# Fitting a nanobody to a Clostridium ribose 5-phosphate isomerase

The target is ribose 5-phosphate isomerase from Clostridium, possibly just one domain of it.

Target sequence: MYNADKYKKIIDIICSIKGIDENELCKILKDKDLKYLLFLFLKKYKCDNLERISRDFFINNKKVVNYNFRKAQEKLLINSQFREIYFEIEKEIEK

Starting nanobody: QVQLQESGGGLVQAGGSLRLSCAASGNISSSYPMGWYRQAPGKEREFVAAILWDGGPLYADSVKGRFTISRDNAKNTVYLQMNSLKPEDTAVYYCASVMAGYWGQGTQVTVSS

Structure prediction before any mutation:
Amino acid sequence: MYNADKYKKIIDIICSIKGIDENELCKILKDKDLKYLLFLFLKKYKCDNLERISRDFFINNKKVVNYNFRKAQEKLLINSQFREIYFEIEKEIEK
Amino acid sequence: QVQLQESGGGLVQAGGSLRLSCAASGNISSSYPMGWYRQAPGKEREFVAAILWDGGPLYADSVKGRFTISRDNAKNTVYLQMNSLKPEDTAVYYCASVMAGYWGQGTQVTVSS
């Protein structure tokens, strides 16, 4: 299920964490934790459409998306501080 | 709402085996990992094992090679087969879907020497 409004909201919230401008979205990929949060929330809200991701982040390979989602899940499971950040952002998304 | 119900805990001799089960009473997205944590008295809760989004397992180093996690999607149940148990494995074991925010009540595993 696709949710265009949720996609933009996720991007905006993640950008606000590090003051990333909307014209500089690729900076998210340079921060491992932001990248992992991005993939976790895009998958959670079913906004992980490859066409959109490739347009905004220049990732044209579903294997790259799947790899990063796996690594993000590994960190979420093991790192309690990362997990706390995840839930704080989830609250912002659900507002 | 989802409830997670653990079973299979108990008392076992060192070197023995136990199989824990965790049944989920509702829909949890297949994209969310499911797994196990444990907490010994006076210690922090620690990760044990999980089945990830792609169906692959992830294990803590302390249990790798001794524990096996598996899932029965038809029964909405996750299993933890624990072999070669050690006294250090003594803990309350919690089933969790941490990405969805659900935790079970825990089942006690006690390994005697």

The target's site is helical, mixing hydrophobic residues such as Leu40, Phe69, Leu76 and Leu77 with polar Gln73 and charged Lys43, Lys44, Arg70 and Glu74. Numbering runs sequentially along each chain, without an antibody scheme. Every mutation is in the nanobody, whose binding loops are CDR1, CDR2 and CDR3.

All structures and outcomes here are computed, so they are plausible estimates rather than measurements. Each candidate is made from, and compared with, the best design so far, called the reference.

## CDR1 and CDR2 near target Gln73

Problem: What happens with phenylalanine in place of Pro33 in CDR1 and glutamine in place of Pro57 in CDR2?

Solution: Predicted affinity is about unchanged, and the reference stays. Phe33 touches target Gln73 and Leu77, as proline did. Binder positions 57 and 31 lose backbone hydrogen bonds, while binder Trp53 trades target Asn66 for Leu40 and Lys43. Gains and losses may cancel.

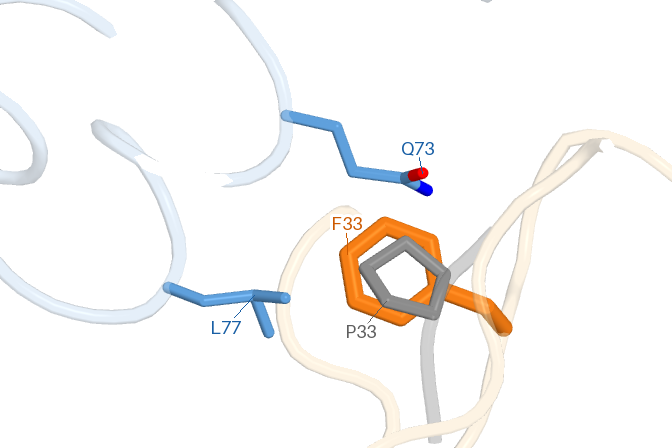
Phenylalanine in place of Pro33 beside target Gln73 and Leu77, with the old side chain gray, the new one orange and target residues blue. Here and below, any dashes link polar atoms that lie close in one sampled model; the text goes by what most predictions agree on, which may be fewer bonds.

Problem: How does CDR2 fare with threonine in place of Asp54 and arginine in place of Pro57?

Solution: The candidate ranks lower. Target Arg70 loses its salt bridge with binder Asp54 and its backbone hydrogen bond with position 57. Removing a negative charge while adding a positive one probably suits that arginine poorly.

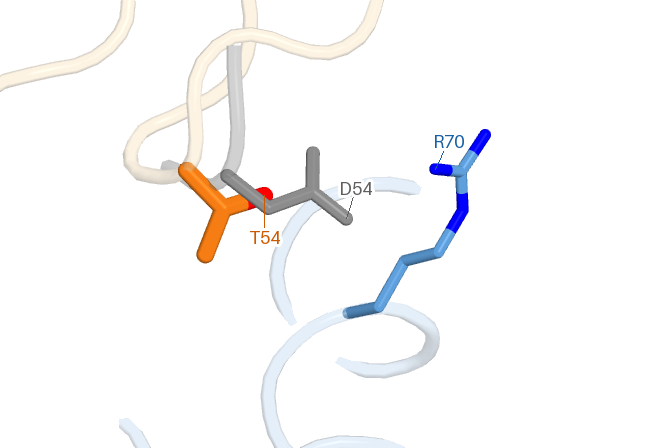
Threonine in place of Asp54, with target Arg70.

Problem: What about proline in place of Ser31 and phenylalanine in place of Tyr32, both in CDR1?

Solution: Predicted affinity rises, and both mutations enter the reference. Pro31 keeps the backbone hydrogen bond to target Gln73 and adds contact with target Lys43 and Phe69. Phe32 still lies against target Lys44, without tyrosine's hydrogen bond. The added packing may outweigh that loss and the loss of binder Pro57's backbone bond, though neither mutation is tested alone.

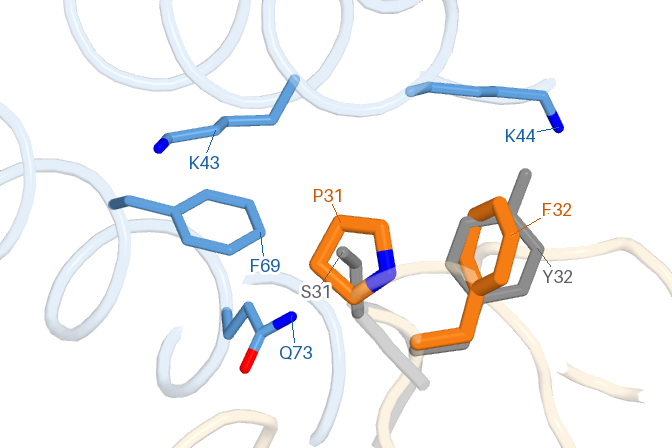
Proline in place of Ser31 and phenylalanine in place of Tyr32, with target Lys43, Lys44, Phe69 and Gln73.

Problem: What follows from threonine in place of Pro33 and, in CDR2, tyrosine in place of Leu52?

Solution: The calculation disfavors the pair. Thr33 hydrogen-bonds to target Gln73, and Tyr52 spreads across target Arg70, Gln73 and Leu77. However, binder Trp53 loses its backbone bond to Gln73, and binder Leu58 leaves target Glu74. The new contacts seem to displace more useful ones.

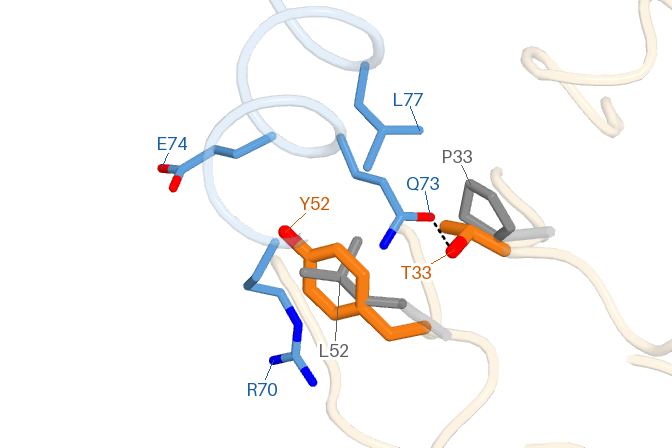
Tyrosine in place of Leu52 and threonine in place of Pro33, with target Arg70, Gln73, Glu74 and Leu77.

## CDR3 and CDR2 around target Leu76 and Leu77

Problem: How does CDR3 respond to leucine in place of Met99 and isoleucine in place of Ala100?

Solution: Predicted affinity falls sharply. Met99 nestles among target Leu40, Lys44, Phe69, Leu76 and Tyr86, with backbone hydrogen bonds to Lys44 and Tyr86. Leu99 retains only packing against Leu76 and Tyr86, and Ile100 finds no lasting partner. Branched leucine probably cannot match methionine's flexible reach.

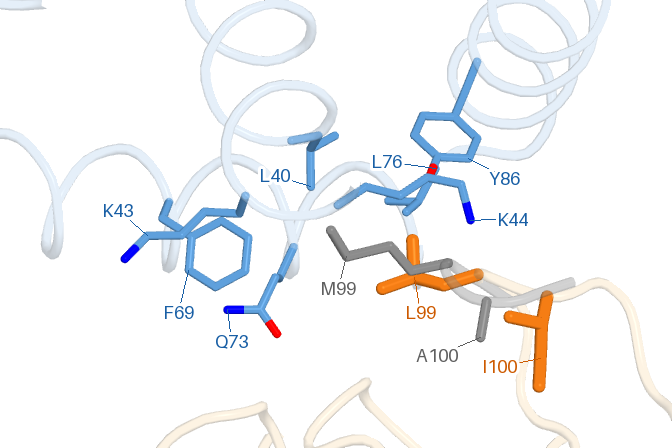
Leucine in place of Met99 and isoleucine in place of Ala100, with target Leu40, Lys44, Phe69, Leu76 and Tyr86.

Problem: Where does a candidate rank with tyrosine in place of Gly56 in CDR2 and isoleucine in place of Val98 in CDR3?

Solution: It comes out behind in the prediction. Ile98 meets target Leu76, Leu77 and Arg83 just as valine does. Tyr56 gains contact with target Arg70, but binder Trp53 loses its backbone bond to target Gln73, which may be the greater cost.

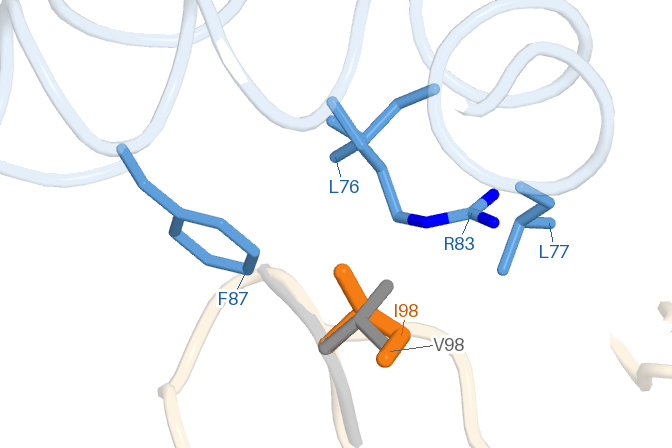
Isoleucine in place of Val98, with target Leu76, Leu77, Arg83 and Phe87.

Problem: What if tyrosine in place of Gly56 instead accompanies glutamine in place of Ala50, also in CDR2?

Solution: This ranks far lower, with no reliable placement on the target and thus no contacts to interpret. Ala50 sits beside target Leu77. Since the previous candidate keeps a pose with Tyr56, crowding by Gln50 is a reasonable suspicion.

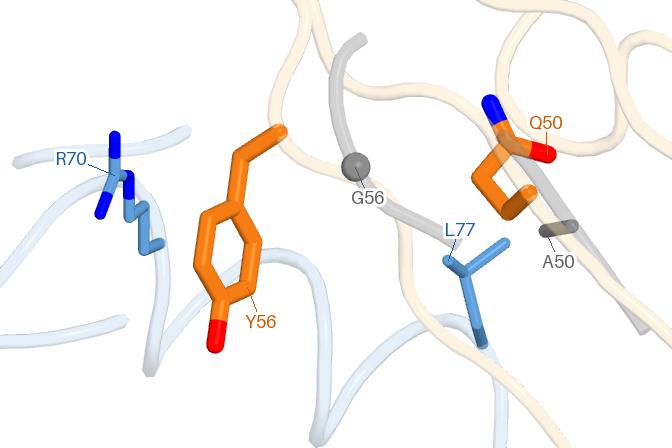
Glutamine in place of Ala50 and tyrosine in place of Gly56, with target Arg70 and Leu77.

## The surface around target Lys44, Arg70 and Glu74

Problem: What comes of glutamine in place of Phe32 and, in CDR2, aspartate in place of Leu58?

Solution: The pair is predicted to be very harmful. Gln32 loses hold of target Lys44. Where Leu58 rests on target Glu74 and Ile78, Asp58 gives up Ile78 and brings a negative charge close to Glu74. Lost packing and repulsion probably both contribute.

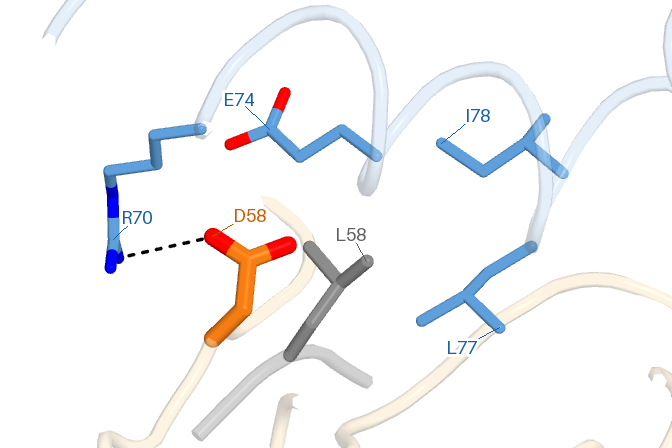
Aspartate in place of Leu58, with target Arg70, Glu74, Leu77 and Ile78.

Problem: How do phenylalanine in place of Leu52 and alanine in place of Leu58 compare with the reference?

Solution: They rank lower. Phe52 covers more of the target, but short Ala58 no longer reaches it. Binder Trp53 also loses target Asn66, Phe69 and its backbone bond to Gln73. As with tyrosine, a ring at position 52 may unsettle its neighbor.

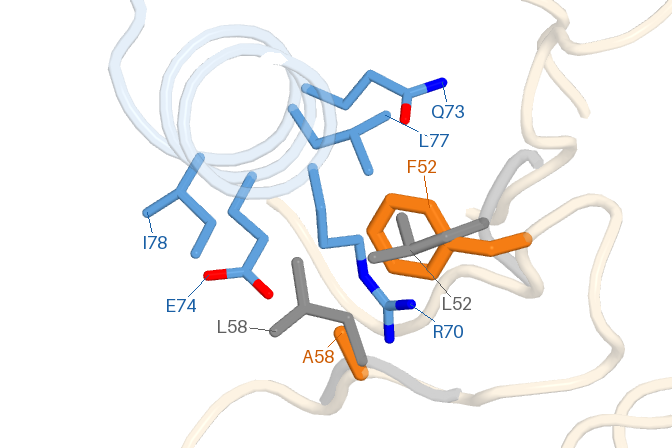
Phenylalanine in place of Leu52 and alanine in place of Leu58, with target Arg70, Gln73, Glu74, Leu77 and Ile78.

Problem: What is the effect of aspartate in place of Pro31 and asparagine in place of Leu52?

Solution: Predicted affinity falls. Asp31 keeps the backbone bond to target Gln73 but sheds target Lys43 and Phe69, while Asn52 loses target Arg70. New contacts from binder Val98 and Met99 apparently fail to compensate.

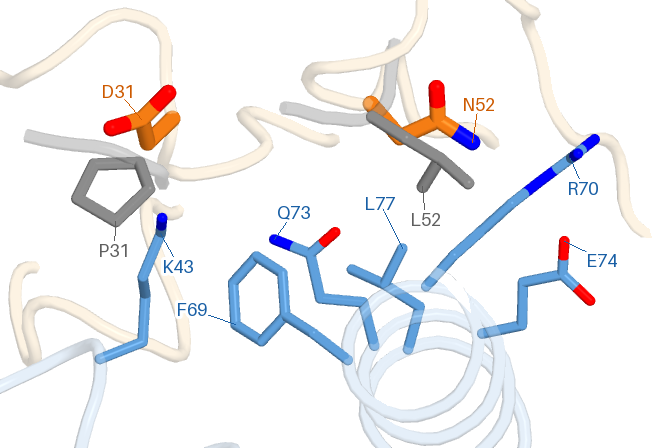
Aspartate in place of Pro31 and asparagine in place of Leu52, with target Lys43, Phe69, Arg70 and Gln73.

Problem: What about alanine in place of Phe32 and asparagine in place of Gly56?

Solution: This is disfavored by the calculation. Ala32 cannot reach target Lys44, and Asn56, like glycine, only grazes target Arg70. Binder Met99 loses target Phe69 and its backbone bond to target Tyr86, suggesting that the ring at 32 helps position CDR3.

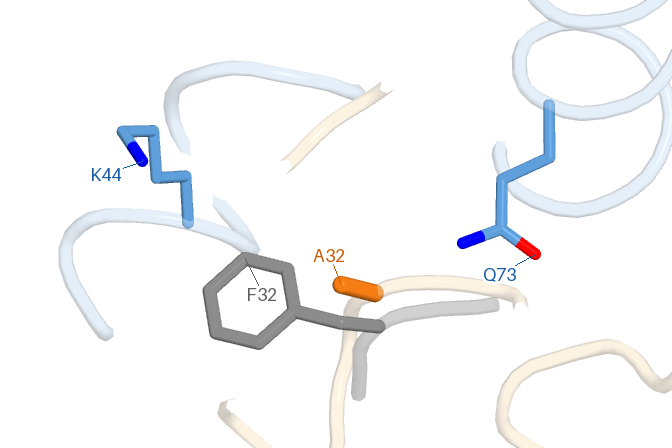
Alanine in place of Phe32, with target Lys44 and Gln73.

Problem: How does CDR2 take leucine in place of Ala50 and glutamate in place of Leu52?

Solution: The candidate comes out far behind in the prediction, its pose too uncertain to explain the result. Both larger residues tried at position 50 accompany this behavior, hinting at limited room, though Glu52 may share responsibility.

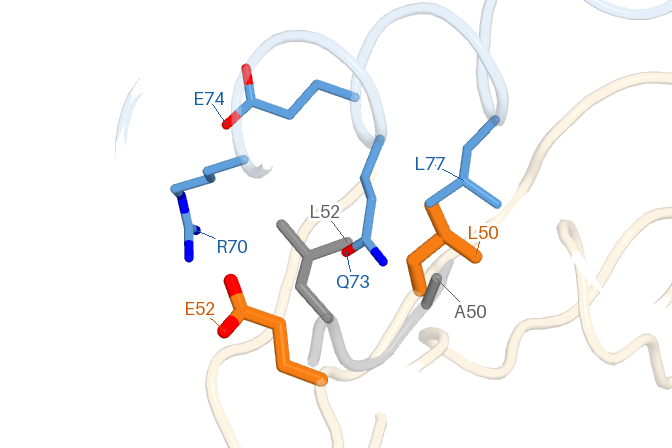
Glutamate in place of Leu52 and leucine in place of Ala50, overlaid on the reference's pose with target Arg70, Gln73, Glu74 and Leu77.

Problem: What happens in CDR2 with aspartate in place of Trp53 and arginine in place of Gly56?

Solution: The calculation favors the pair, which joins the reference. Asp53 gives up target Asn66 but keeps target Phe69 and the backbone bond to Gln73, adding another hydrogen bond to that glutamine. Arg56 lies against target Arg70 despite their like charges, and binder Asp54 loses its salt bridge. Extra bonding to Gln73 may help, as may binder Met99's new contact with target Lys43, but the contacts explain the gain only partly.

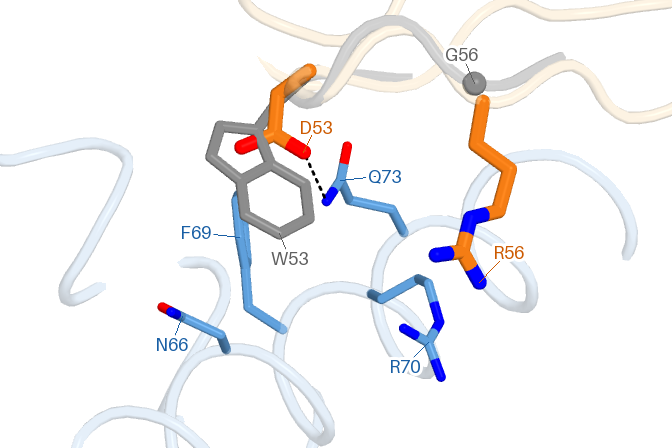
Aspartate in place of Trp53 and arginine in place of Gly56, with target Asn66, Phe69, Arg70 and Gln73.

## The loops between target Gln73 and Phe87

Problem: What follows from arginine in place of Phe32 and, in CDR3, valine in place of Gly101?

Solution: Predicted affinity falls steeply, and no dependable pose emerges. Arg32 might repel target Lys44, or branched Val101 might fit poorly beside target Phe87, but no contacts are available to settle the matter.

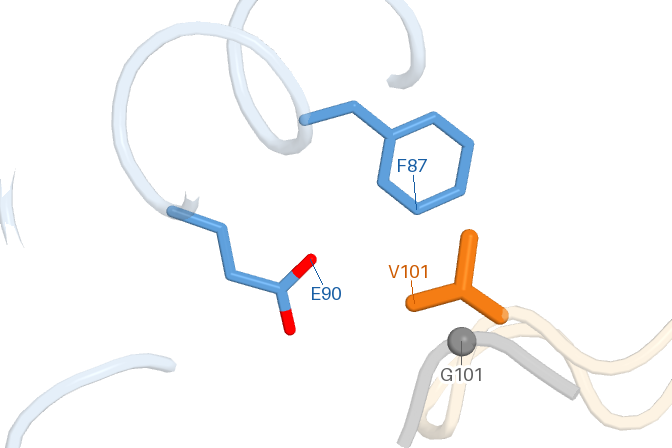
Valine in place of Gly101, with target Phe87 and Glu90.

Problem: How does a candidate fare with aspartate in place of Pro33 and asparagine in place of Gly101?

Solution: It ranks higher and becomes the reference. Whereas glycine only brushes target Phe87, Asn101 rests against it and hydrogen-bonds to target Glu90. Position 33 shifts from target Gln73 to Leu77, and binder Phe32 gains target Lys43, Phe69 and a backbone bond to Gln73. Together these gains seem to outweigh packing lost at binder positions 50, 52 and 53.

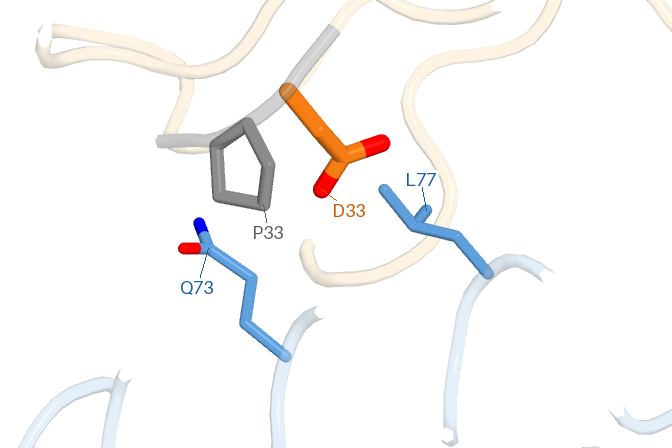
Aspartate in place of Pro33, with target Gln73 and Leu77.

Problem: What comes of serine in place of Asp33 and alanine in place of Asp54?

Solution: The pair is predicted to be harmful. In the current reference, Asp54 again forms a salt bridge with target Arg70, which alanine removes. Ser33 only skims target Leu77, and binder Phe32 loses target Lys43 and its bond to Gln73. Either mutation could account for the decline.

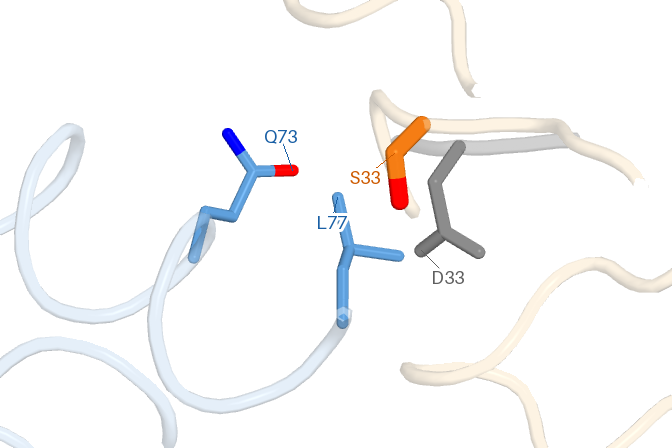
Serine in place of Asp33, with target Gln73 and Leu77.

Problem: Where do tyrosine in place of Met99 and isoleucine in place of Asn101 leave the design?

Solution: It ranks far lower. Of methionine's target partners, Tyr99 keeps only Leu76. Ile101 touches target Phe87 but cannot offer a side-chain hydrogen bond to target Glu90, and binder Phe32 loses its recent gains. A rigid ring seems, like leucine, a poor substitute for methionine.

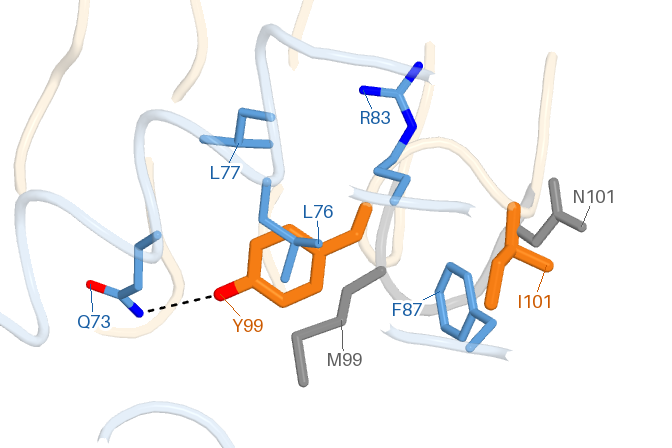
Tyrosine in place of Met99 and isoleucine in place of Asn101, with the reference overlaid on the new pose beside target Leu76, Leu77, Arg83 and Phe87.

## The whole interface

The best design carries Pro31, Phe32, Asp33, Asp53, Arg56 and Asn101. It ranks far above the start, and its interface is confidently predicted.

Final sequence: QVQLQESGGGLVQAGGSLRLSCAASGNISSPFDMGWYRQAPGKEREFVAAILDDGRPLYADSVKGRFTISRDNAKNTVYLQMNSLKPEDTAVYYCASVMANYWGQGTQVTVSS

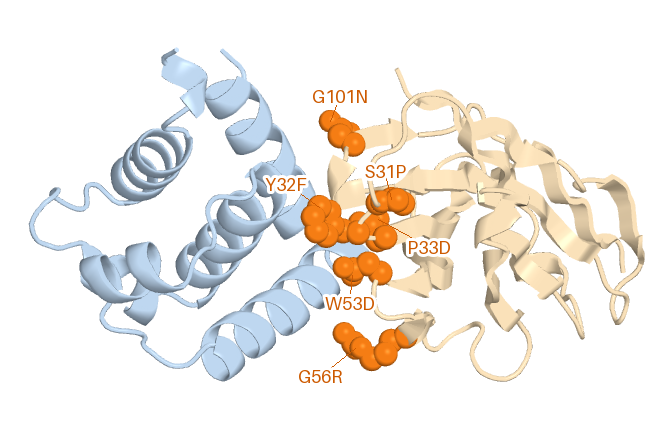
The final complex, with the target pale blue, the binder pale orange and side chains that differ from the start as orange spheres.

Because mutations come in pairs, preferences at single positions are inferences. In CDR3, the predictions favor flexible Met99 reaching among target Leu40, Lys43, Lys44, Phe69 and Leu76, with hydrophobic Val98 alongside and Asn101 bonding to target Glu90. In CDR1, they favor Pro31, an aromatic ring at 32 against target Lys44, and Asp33. The binder's framework residues Tyr37, Phe47 and Trp103, never varied, cover target Leu77, Ile78, Arg83 and Phe87.

In CDR2, the predictions favor small Ala50, leucines at 52 and 58, and complementary charges. In the final model, binder Asp53 and Asp54 form salt bridges with target Arg70, and binder Arg56 forms one with target Glu74 despite lying near Arg70.

The predictions argue against enlarging binder position 50, putting rings at 52, placing an acid at 58, or replacing Phe32, Asp54 or Met99. They also tend to disfavor extra contact gained at the expense of the backbone hydrogen bonds to target Gln73.